The starting design is a 94-residue helical minibinder that lays its third and fourth helices against a histidine kinase from an unclassified Pseudoclavibacter. The target sequence may represent just one domain of that protein. All structures here are modeled, so every effect on binding is a prediction rather than a measurement.

Target: MLDAPQRDSEPLSALEEVLGTAVSEMVSAALEYAPQVDEVLIYFSNENGTRTADVAYVQNGTLLTKDHVEAPDTSSAMKRALLKFIVSQVGRIQASVDSAHPIPTAGRIRYAVATRSVDMDLTPTPELTDYQVSPSDKFQEWLQQVAP

Starting binder: GEEELQKIAKEAQDEAKKLYKKPNELTELLDDFVAGKLTNAEMAEKGADQMEFVQIDFYDQKEEDEEVTDEDEERIYIVKSLLWRVTVLSKQLA

Structure prediction before any mutation:
């Protein structure tokens, strides 16, 4: 007879906890790069065996890429470090799931600094199956949809 | 197929050379692949590594006060698109 410990899921699944932690780390890194912004916008792609990411900001009401935002150190080394870190958090999510759970093939994260609110739009649906469409296309498409 | 990959890789090579004032890691990668010095698997891996850096490396070559034009931004976009196609197709054919 088994007096087995409870094996039912916690209130949040292991995946949901890892997602929350990873997104928090992504937002934190983006704010370290550009501390004086209204919003952070993070896009990642996890499709075709390839992970990519990019970041934009709303700063003083203007939507700006990481290259144009006013920030303390916008050197290429800092930008590379930021994007590599975000990509590493996508890999962290991937490593935490078994093969039975789909992970997002794309994510679109908005963080509003004033309200500390996070809006996440995660999709498991492939978006880059026509490989003439790149992650950069999807990032720009999203930015156009959300431009103030 | 392989013929499409070679065509796209040559296009990516040509556009990257127009984009960058000086050779960089990406132009050298594409030169090597077009010259047959890399396997498809190597190209796919290294191409994926370069995807986020196309624009960053362009800005790195700009002088402090040099203007980035709409034409520059458009060419960055074209290079990113071509590199993505090379990367994915290389992986499929690896």
């Amino acid at each position: 007879m088994l007096d087995a410990p409870q094996r039912d899921s916690e209130p949040l699944s292991a995946l949901e906890e890892v997602l929350g932690t990873a997104v928090s780390e992504m937002v934190s890194a983006a704010l370290e790069y550009a501390p004086q912004v209204d919003e952070v916008l993070i896009y990642f792609s996890n499709e075709n065996g390839t992970r990519t990411a990019d970041v934009a900001y709303v700063q003083n009401g203007t939507l700006l890429t990481k290259d144009h935002v006013e920030a303390p150190d916008t050197s290429s080394a800092m930008k590379r470090a930021l994007l590599k870190f975000i990509v590493s958090q996508v890999g962290r999510i991937q490593a935490s799931v078994d093969s039975a759970h789909p992970i997002p093939t794309a994510g679109r994260i908005r963080y509003a600094v004033a309200t500390r609110s996070v809006d996440m739009d995660l999709t498991p649906t492939p978006e880059l199956t026509d490989y003439q469409v790149s992650p950069s296309d999807k990032f720009q498409e999203w930015l156009q949809q959300v431009a103030p | 197929g392989e013929e499409e990959l070679q065509k796209i890789a040559k296009e990516a090579q040509d556009e990257a050379k127009k984009l960058y004032k000086k050779p960089n890691e990406l132009t050298e990668l594409l030169d090597d692949f077009v010259a047959g010095k890399l396997t498809n698997a190597e190209m796919a891996e290294k191409g994926a590594d370069q995807m986020e850096f196309v624009q960053i490396d362009f800005y790195d070559q700009k002088e402090e006060d040099e203007e980035v034009t709409d034409e520059d931004e458009e060419r960055i976009y074209i290079v990113k698109s071509l590199l993505w196609r090379v990367t994915v197709l290389s992986k499929q054919l690896a």

On binder helix 3, Glu52, Phe53, Ile56, Asp57 and Asp60 meet a helical stretch of the target from Ser76 to Lys84, while Tyr59 rests on target His68. On helix 4, Trp84 lies among target Thr50, Leu128, Tyr131, Ser134 and Pro135, and binder Arg85 and Val88 also touch target Tyr131.

Problem: What does R85Y/K91S do on helix 4?

Solution: Computed binding stays about level, and the starting design is kept. Binder Tyr85 retains the arginine's contact with target Tyr131 but loses Gln132. Binder Ser91 trades packing on target Gly49 for a hydrogen bond to the backbone of target Asn48, and binder Lys80 gains one to target Ser136. Gains and losses may cancel.

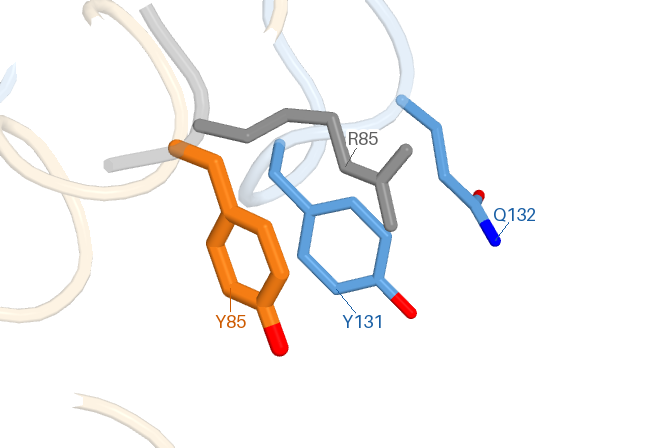
R85Y is shown with the old side chain gray, the new one orange, and target Tyr131 and Gln132 blue. The close-ups each come from a single predicted structure, whose polar contacts are dashed; some don't hold up in repeat predictions, and the text doesn't count them.

Problem: How does W84H, a smaller ring on helix 4, fare?

Solution: Computed binding goes down, so Trp84 stays. Tryptophan packs broadly and hydrogen-bonds to the backbone of target Val133. The histidine variant cannot be placed reliably, but its ring is plausibly too small to cover the same surface.

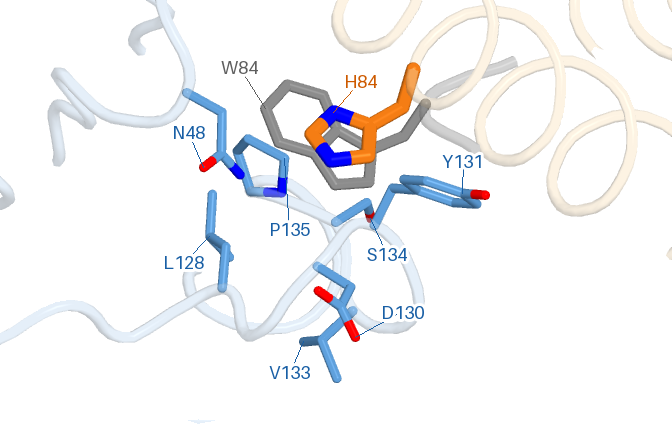
W84H is shown with target residues including Leu128, Tyr131, Val133 and Pro135.

Problem: What follows from S81A, also on helix 4?

Solution: There is little change in computed binding, and the edit is left behind. Binder Ser81 only grazes target Gln132, and alanine makes no lasting contact, so the hydroxyl appears to contribute little in this arrangement.

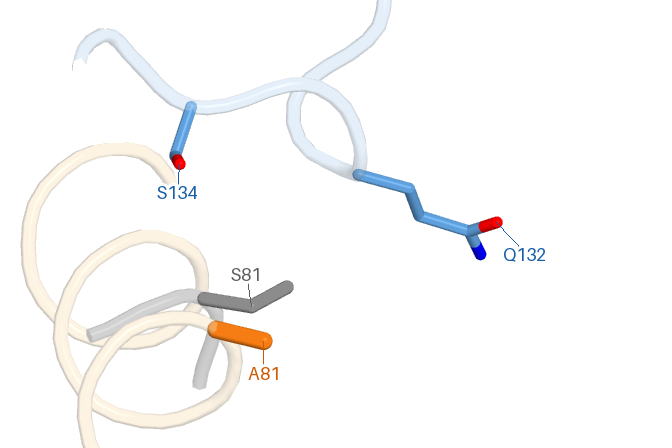
S81A appears with target Gln132 and Ser134.

Problem: What happens when A48N/Y77R alters helices 3 and 4 together?

Solution: Computed binding goes up, making this the best design so far. Where binder Ala48 brushed target Thr50, asparagine packs against it and hydrogen-bonds to the backbone of target Arg51. Binder Arg77 gives up the tyrosine's packing and hydrogen bond with target Asp137, while Lys80 gains a hydrogen bond to target Ser136. The new hold on the target strand may explain the gain, but neither edit is tested alone.

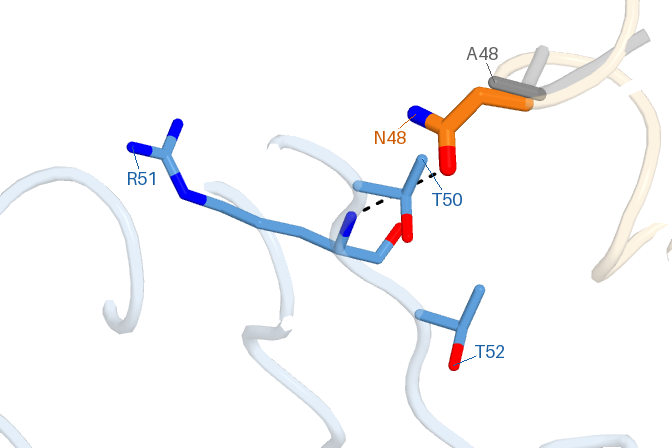
A48N is drawn with target Thr50, Arg51 and Thr52.

Problem: How does this design respond to Q55H on helix 3?

Solution: Its computed binding falls, and the edit is dropped. Binder Gln55 hydrogen-bonds to target Asp67, whereas histidine bonds to and packs against neighboring Lys66. Binder Met51 also loses its contact with target Thr52, so the exchange seems to cost more than it returns.

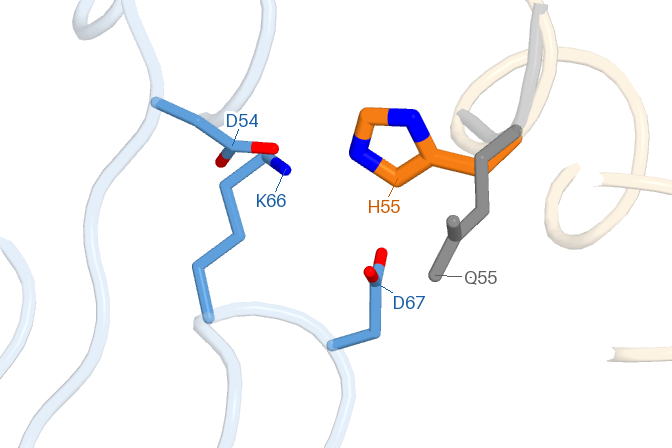
Q55H is shown with target Asp54, Lys66 and Asp67.

Problem: What comes of E52W, which swaps an acid for a large aromatic on helix 3?

Solution: The edit lowers computed binding and is not kept. Tryptophan preserves the glutamate's packing against target Thr52 and Leu83 and adds Val87. These contacts do not explain the decline.

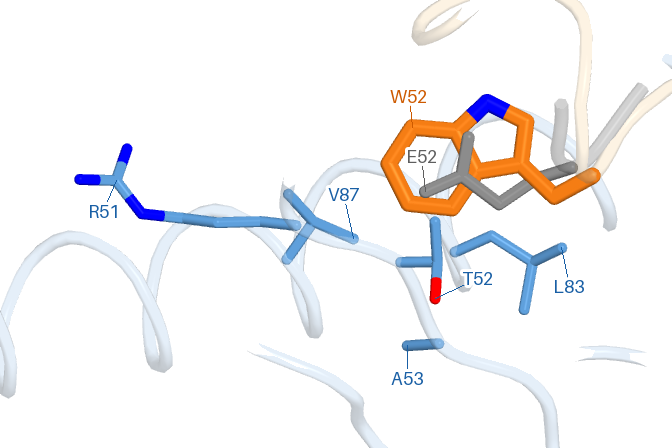
E52W appears with target residues including Thr52, Leu83 and Val87.

Problem: Which way does R85F move the prediction?

Solution: Computed binding goes down, and Arg85 remains. Like tyrosine earlier, phenylalanine touches target Tyr131 but not Gln132, and new packing of binder Lys80 on target Ser136 does not compensate. Losing Gln132 may carry a cost that the tyrosine hydroxyl or K91S offset in the earlier variant.

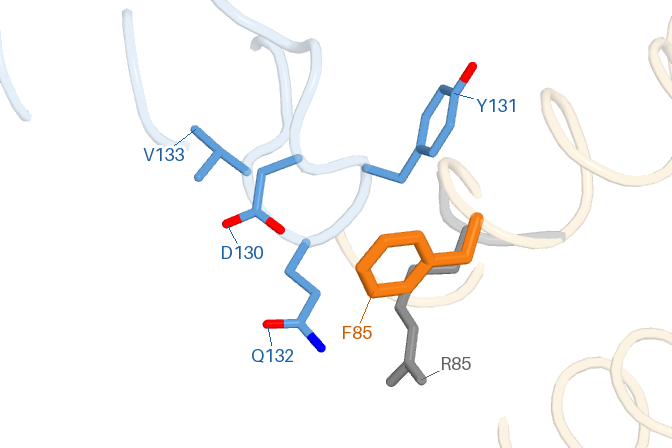
R85F is drawn with target Asp130, Tyr131, Gln132 and Val133.

Problem: What results when F53E/W84R replaces two aromatics with charged residues?

Solution: Computed binding drops sharply, and both edits are discarded. Before the change, binder Phe53 packs against target Arg80 and Lys84, and binder Trp84 hydrogen-bonds to the backbone of target Tyr131 and Val133. The variant has no dependable placement. Lost aromatic packing is a likely cause, though the blame cannot be divided between the edits.

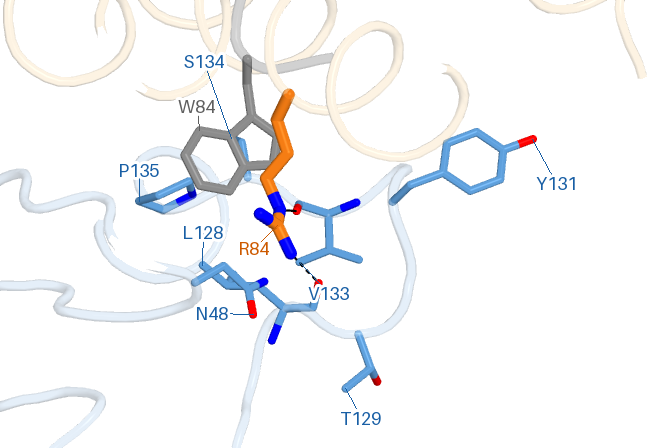
W84R is shown with target residues including Leu128, Tyr131, Val133 and Pro135.

Problem: What about W84T, a small, uncharged side chain?

Solution: Computed binding goes far down, so tryptophan is retained. Threonine only skims target Ser134 and Pro135, leaving the wider packing and the backbone hydrogen bonds unmade. Binder Glu52 also parts from target Thr52. This single edit suggests that the site needs the reach of the indole ring.

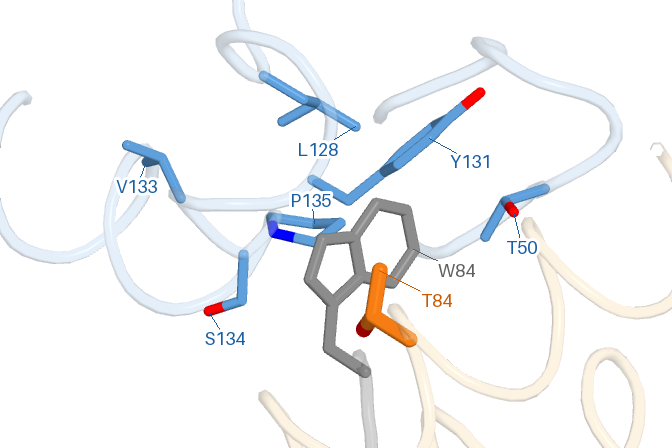
W84T appears with target residues including Thr50, Tyr131, Ser134 and Pro135.

Problem: What does Y59H do on helix 3?

Solution: It brings computed binding down and is set aside. Binder Tyr59 lies against target Asp67 and His68 and hydrogen-bonds to the latter. Histidine merely brushes Asp67, probably because it is too short to engage this loop.

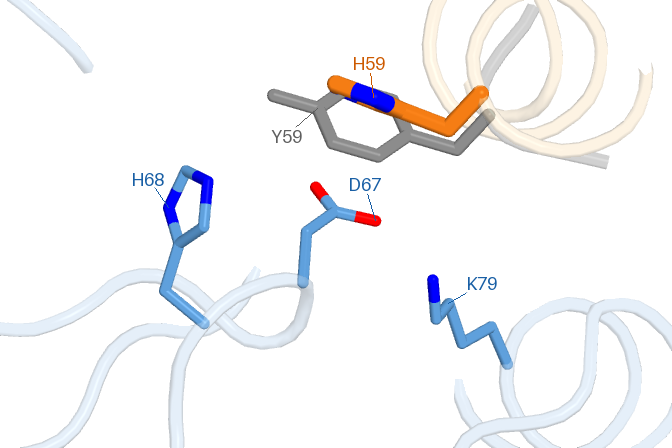
Y59H is drawn with target Asp67, His68 and Lys79.

Problem: How does N48S/W84E/L89V compare with the best design so far?

Solution: It is far lower in computed binding, and none of the edits survives. With no trustworthy model of the complex, the new contacts are unknown. The variant replaces binder Asn48, which bonds to the target strand, Leu89, which grazes target Tyr131, and Trp84. The other variants at position 84 make the missing tryptophan the leading suspect.

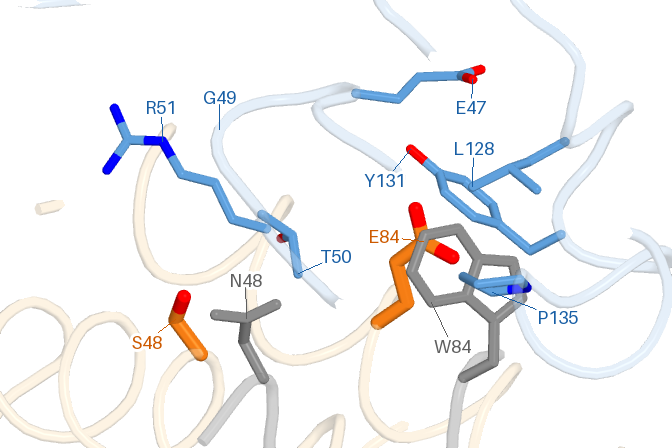
W84E and N48S are shown with target residues including Thr50, Arg51, Tyr131 and Pro135.

Problem: What is the effect of I56E, which adds a charge to helix 3?

Solution: Computed binding falls steeply, so Ile56 stays. Isoleucine packs against target Lys66, Ser76, Lys79 and Arg80. Glutamate still touches Lys79 and forms a salt bridge with Lys66, but sits near the negative charge of target Asp67. Binder Asn48, Met51 and Asp60 also lose contacts. Repulsion and reduced packing likely outweigh the salt bridge.

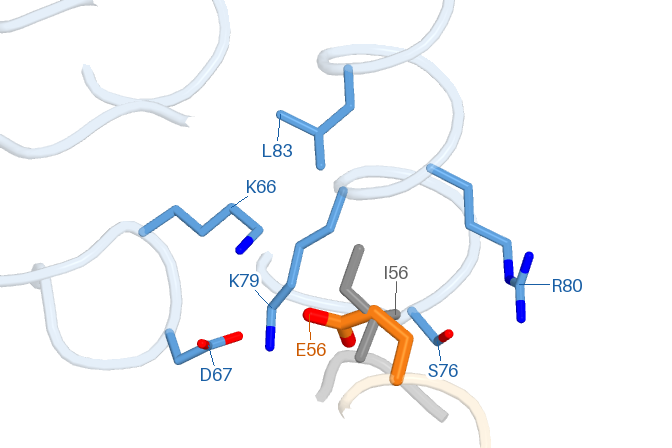
I56E appears with target residues including Lys66, Asp67, Lys79 and Arg80.

Problem: How does V88Q, a longer, polar side chain on helix 4, fare?

Solution: Computed binding goes up sharply, and this becomes the best design so far. Glutamine keeps the valine's contact with target Tyr131, and its amide hydrogen-bonds to target Asn48. The binder also shifts: its Glu4 bonds to target Tyr131, and its Asn48 and Met51 gain contacts with target Thr50. Binder Asn48 releases the target Arg51 backbone, and binder Glu52 leaves target Thr52 and Leu83. The gain may reflect both the new bond and the new seating.

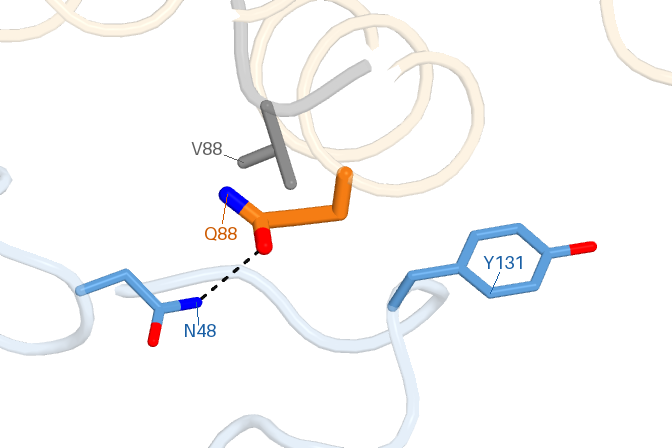
V88Q is drawn with target Asn48 and Tyr131.

Problem: What happens with Q55W in this shifted arrangement?

Solution: Computed binding rises, and the edit is carried forward. Binder Gln55 now bonds to target Lys66 and touches Leu83. Tryptophan spreads across target Lys66, Asp67 and Leu83 and hydrogen-bonds to Asp54. Binder Tyr59 gains a bond to target Lys66, while binder Glu73 and Lys80 lose contacts with target Asp67 and Asp54, respectively. The indole may span a surface that histidine cannot, although histidine was tried before the shift.

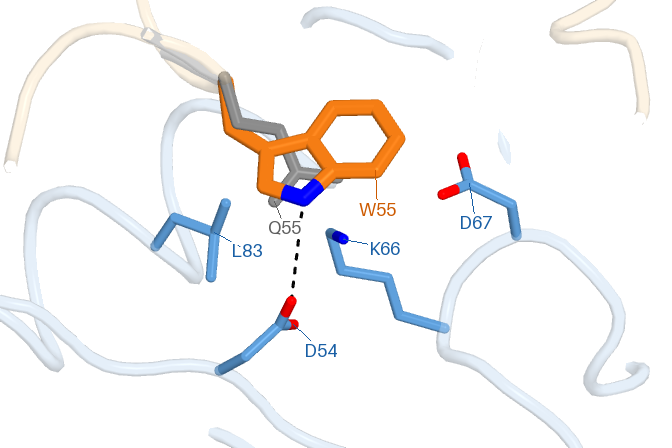
Q55W is shown with target Asp54, Lys66, Asp67 and Leu83.

Problem: What follows from N48A/I56Y/K80G, spread over both helices?

Solution: Computed binding goes up, and all three edits are kept. Binder Tyr56 meets the same target Arg80, Leu83 and Lys84 as isoleucine, and its ring may cover their hydrocarbon portions better. Binder Ala48 gives up hydrogen bonds to target Asn48 and Thr50, and Gly80 loses touch with target Ser136. Binder Ser81, Arg85 and Gln88 gain contacts with target Ser134, Gln132 and Asn48, respectively, while binder Glu52 loses its salt bridge to target Arg51 and Trp55 its bond to target Asp54. Helix 4 may settle more closely, but no single edit can take the credit.

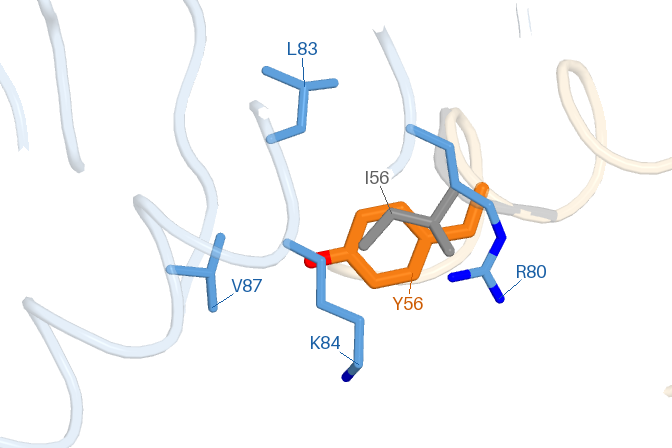
I56Y appears with target Arg80, Leu83, Lys84 and Val87.

This last variant is the best overall, with computed binding far above the start and a confidently modeled interface. It carries Q55W/I56Y/Y77R/K80G/V88Q, position 48 having returned to alanine.

Final binder: GEEELQKIAKEAQDEAKKLYKKPNELTELLDDFVAGKLTNAEMAEKGADQMEFVWYDFYDQKEEDEEVTDEDEERIRIVGSLLWRVTQLSKQLA

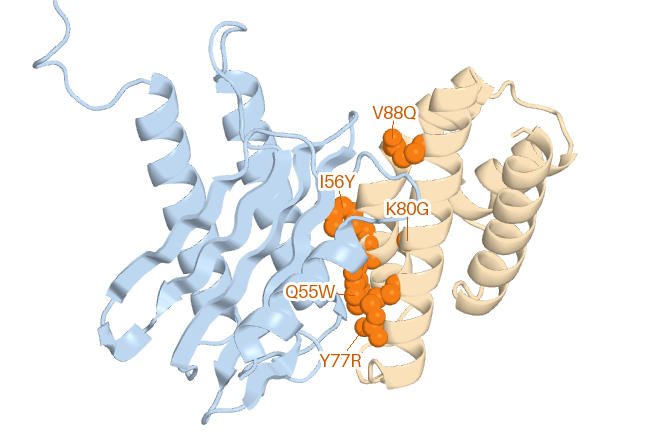
The final complex shows the target in pale blue and the binder in pale orange, with side chains that differ from the start as orange spheres.

The predictions favor a binder anchored by Trp84, whose indole packs against the target's Leu128 to Pro135 stretch and hydrogen-bonds to its backbone. Nearby, they favor glutamine at binder position 88 to link target Asn48 and Tyr131, and arginine at 85 to reach target Tyr131 and Gln132. On helix 3, they favor large aromatics against the target's Lys66 loop and Arg80 helix: tryptophan at 55, tyrosine at 59, and an uncharged packing residue at 56, where tyrosine is supported only alongside other edits. They disfavor smaller or charged residues at 84, glutamate at 56, histidine at 55 or 59, phenylalanine at 85 and tryptophan at 52.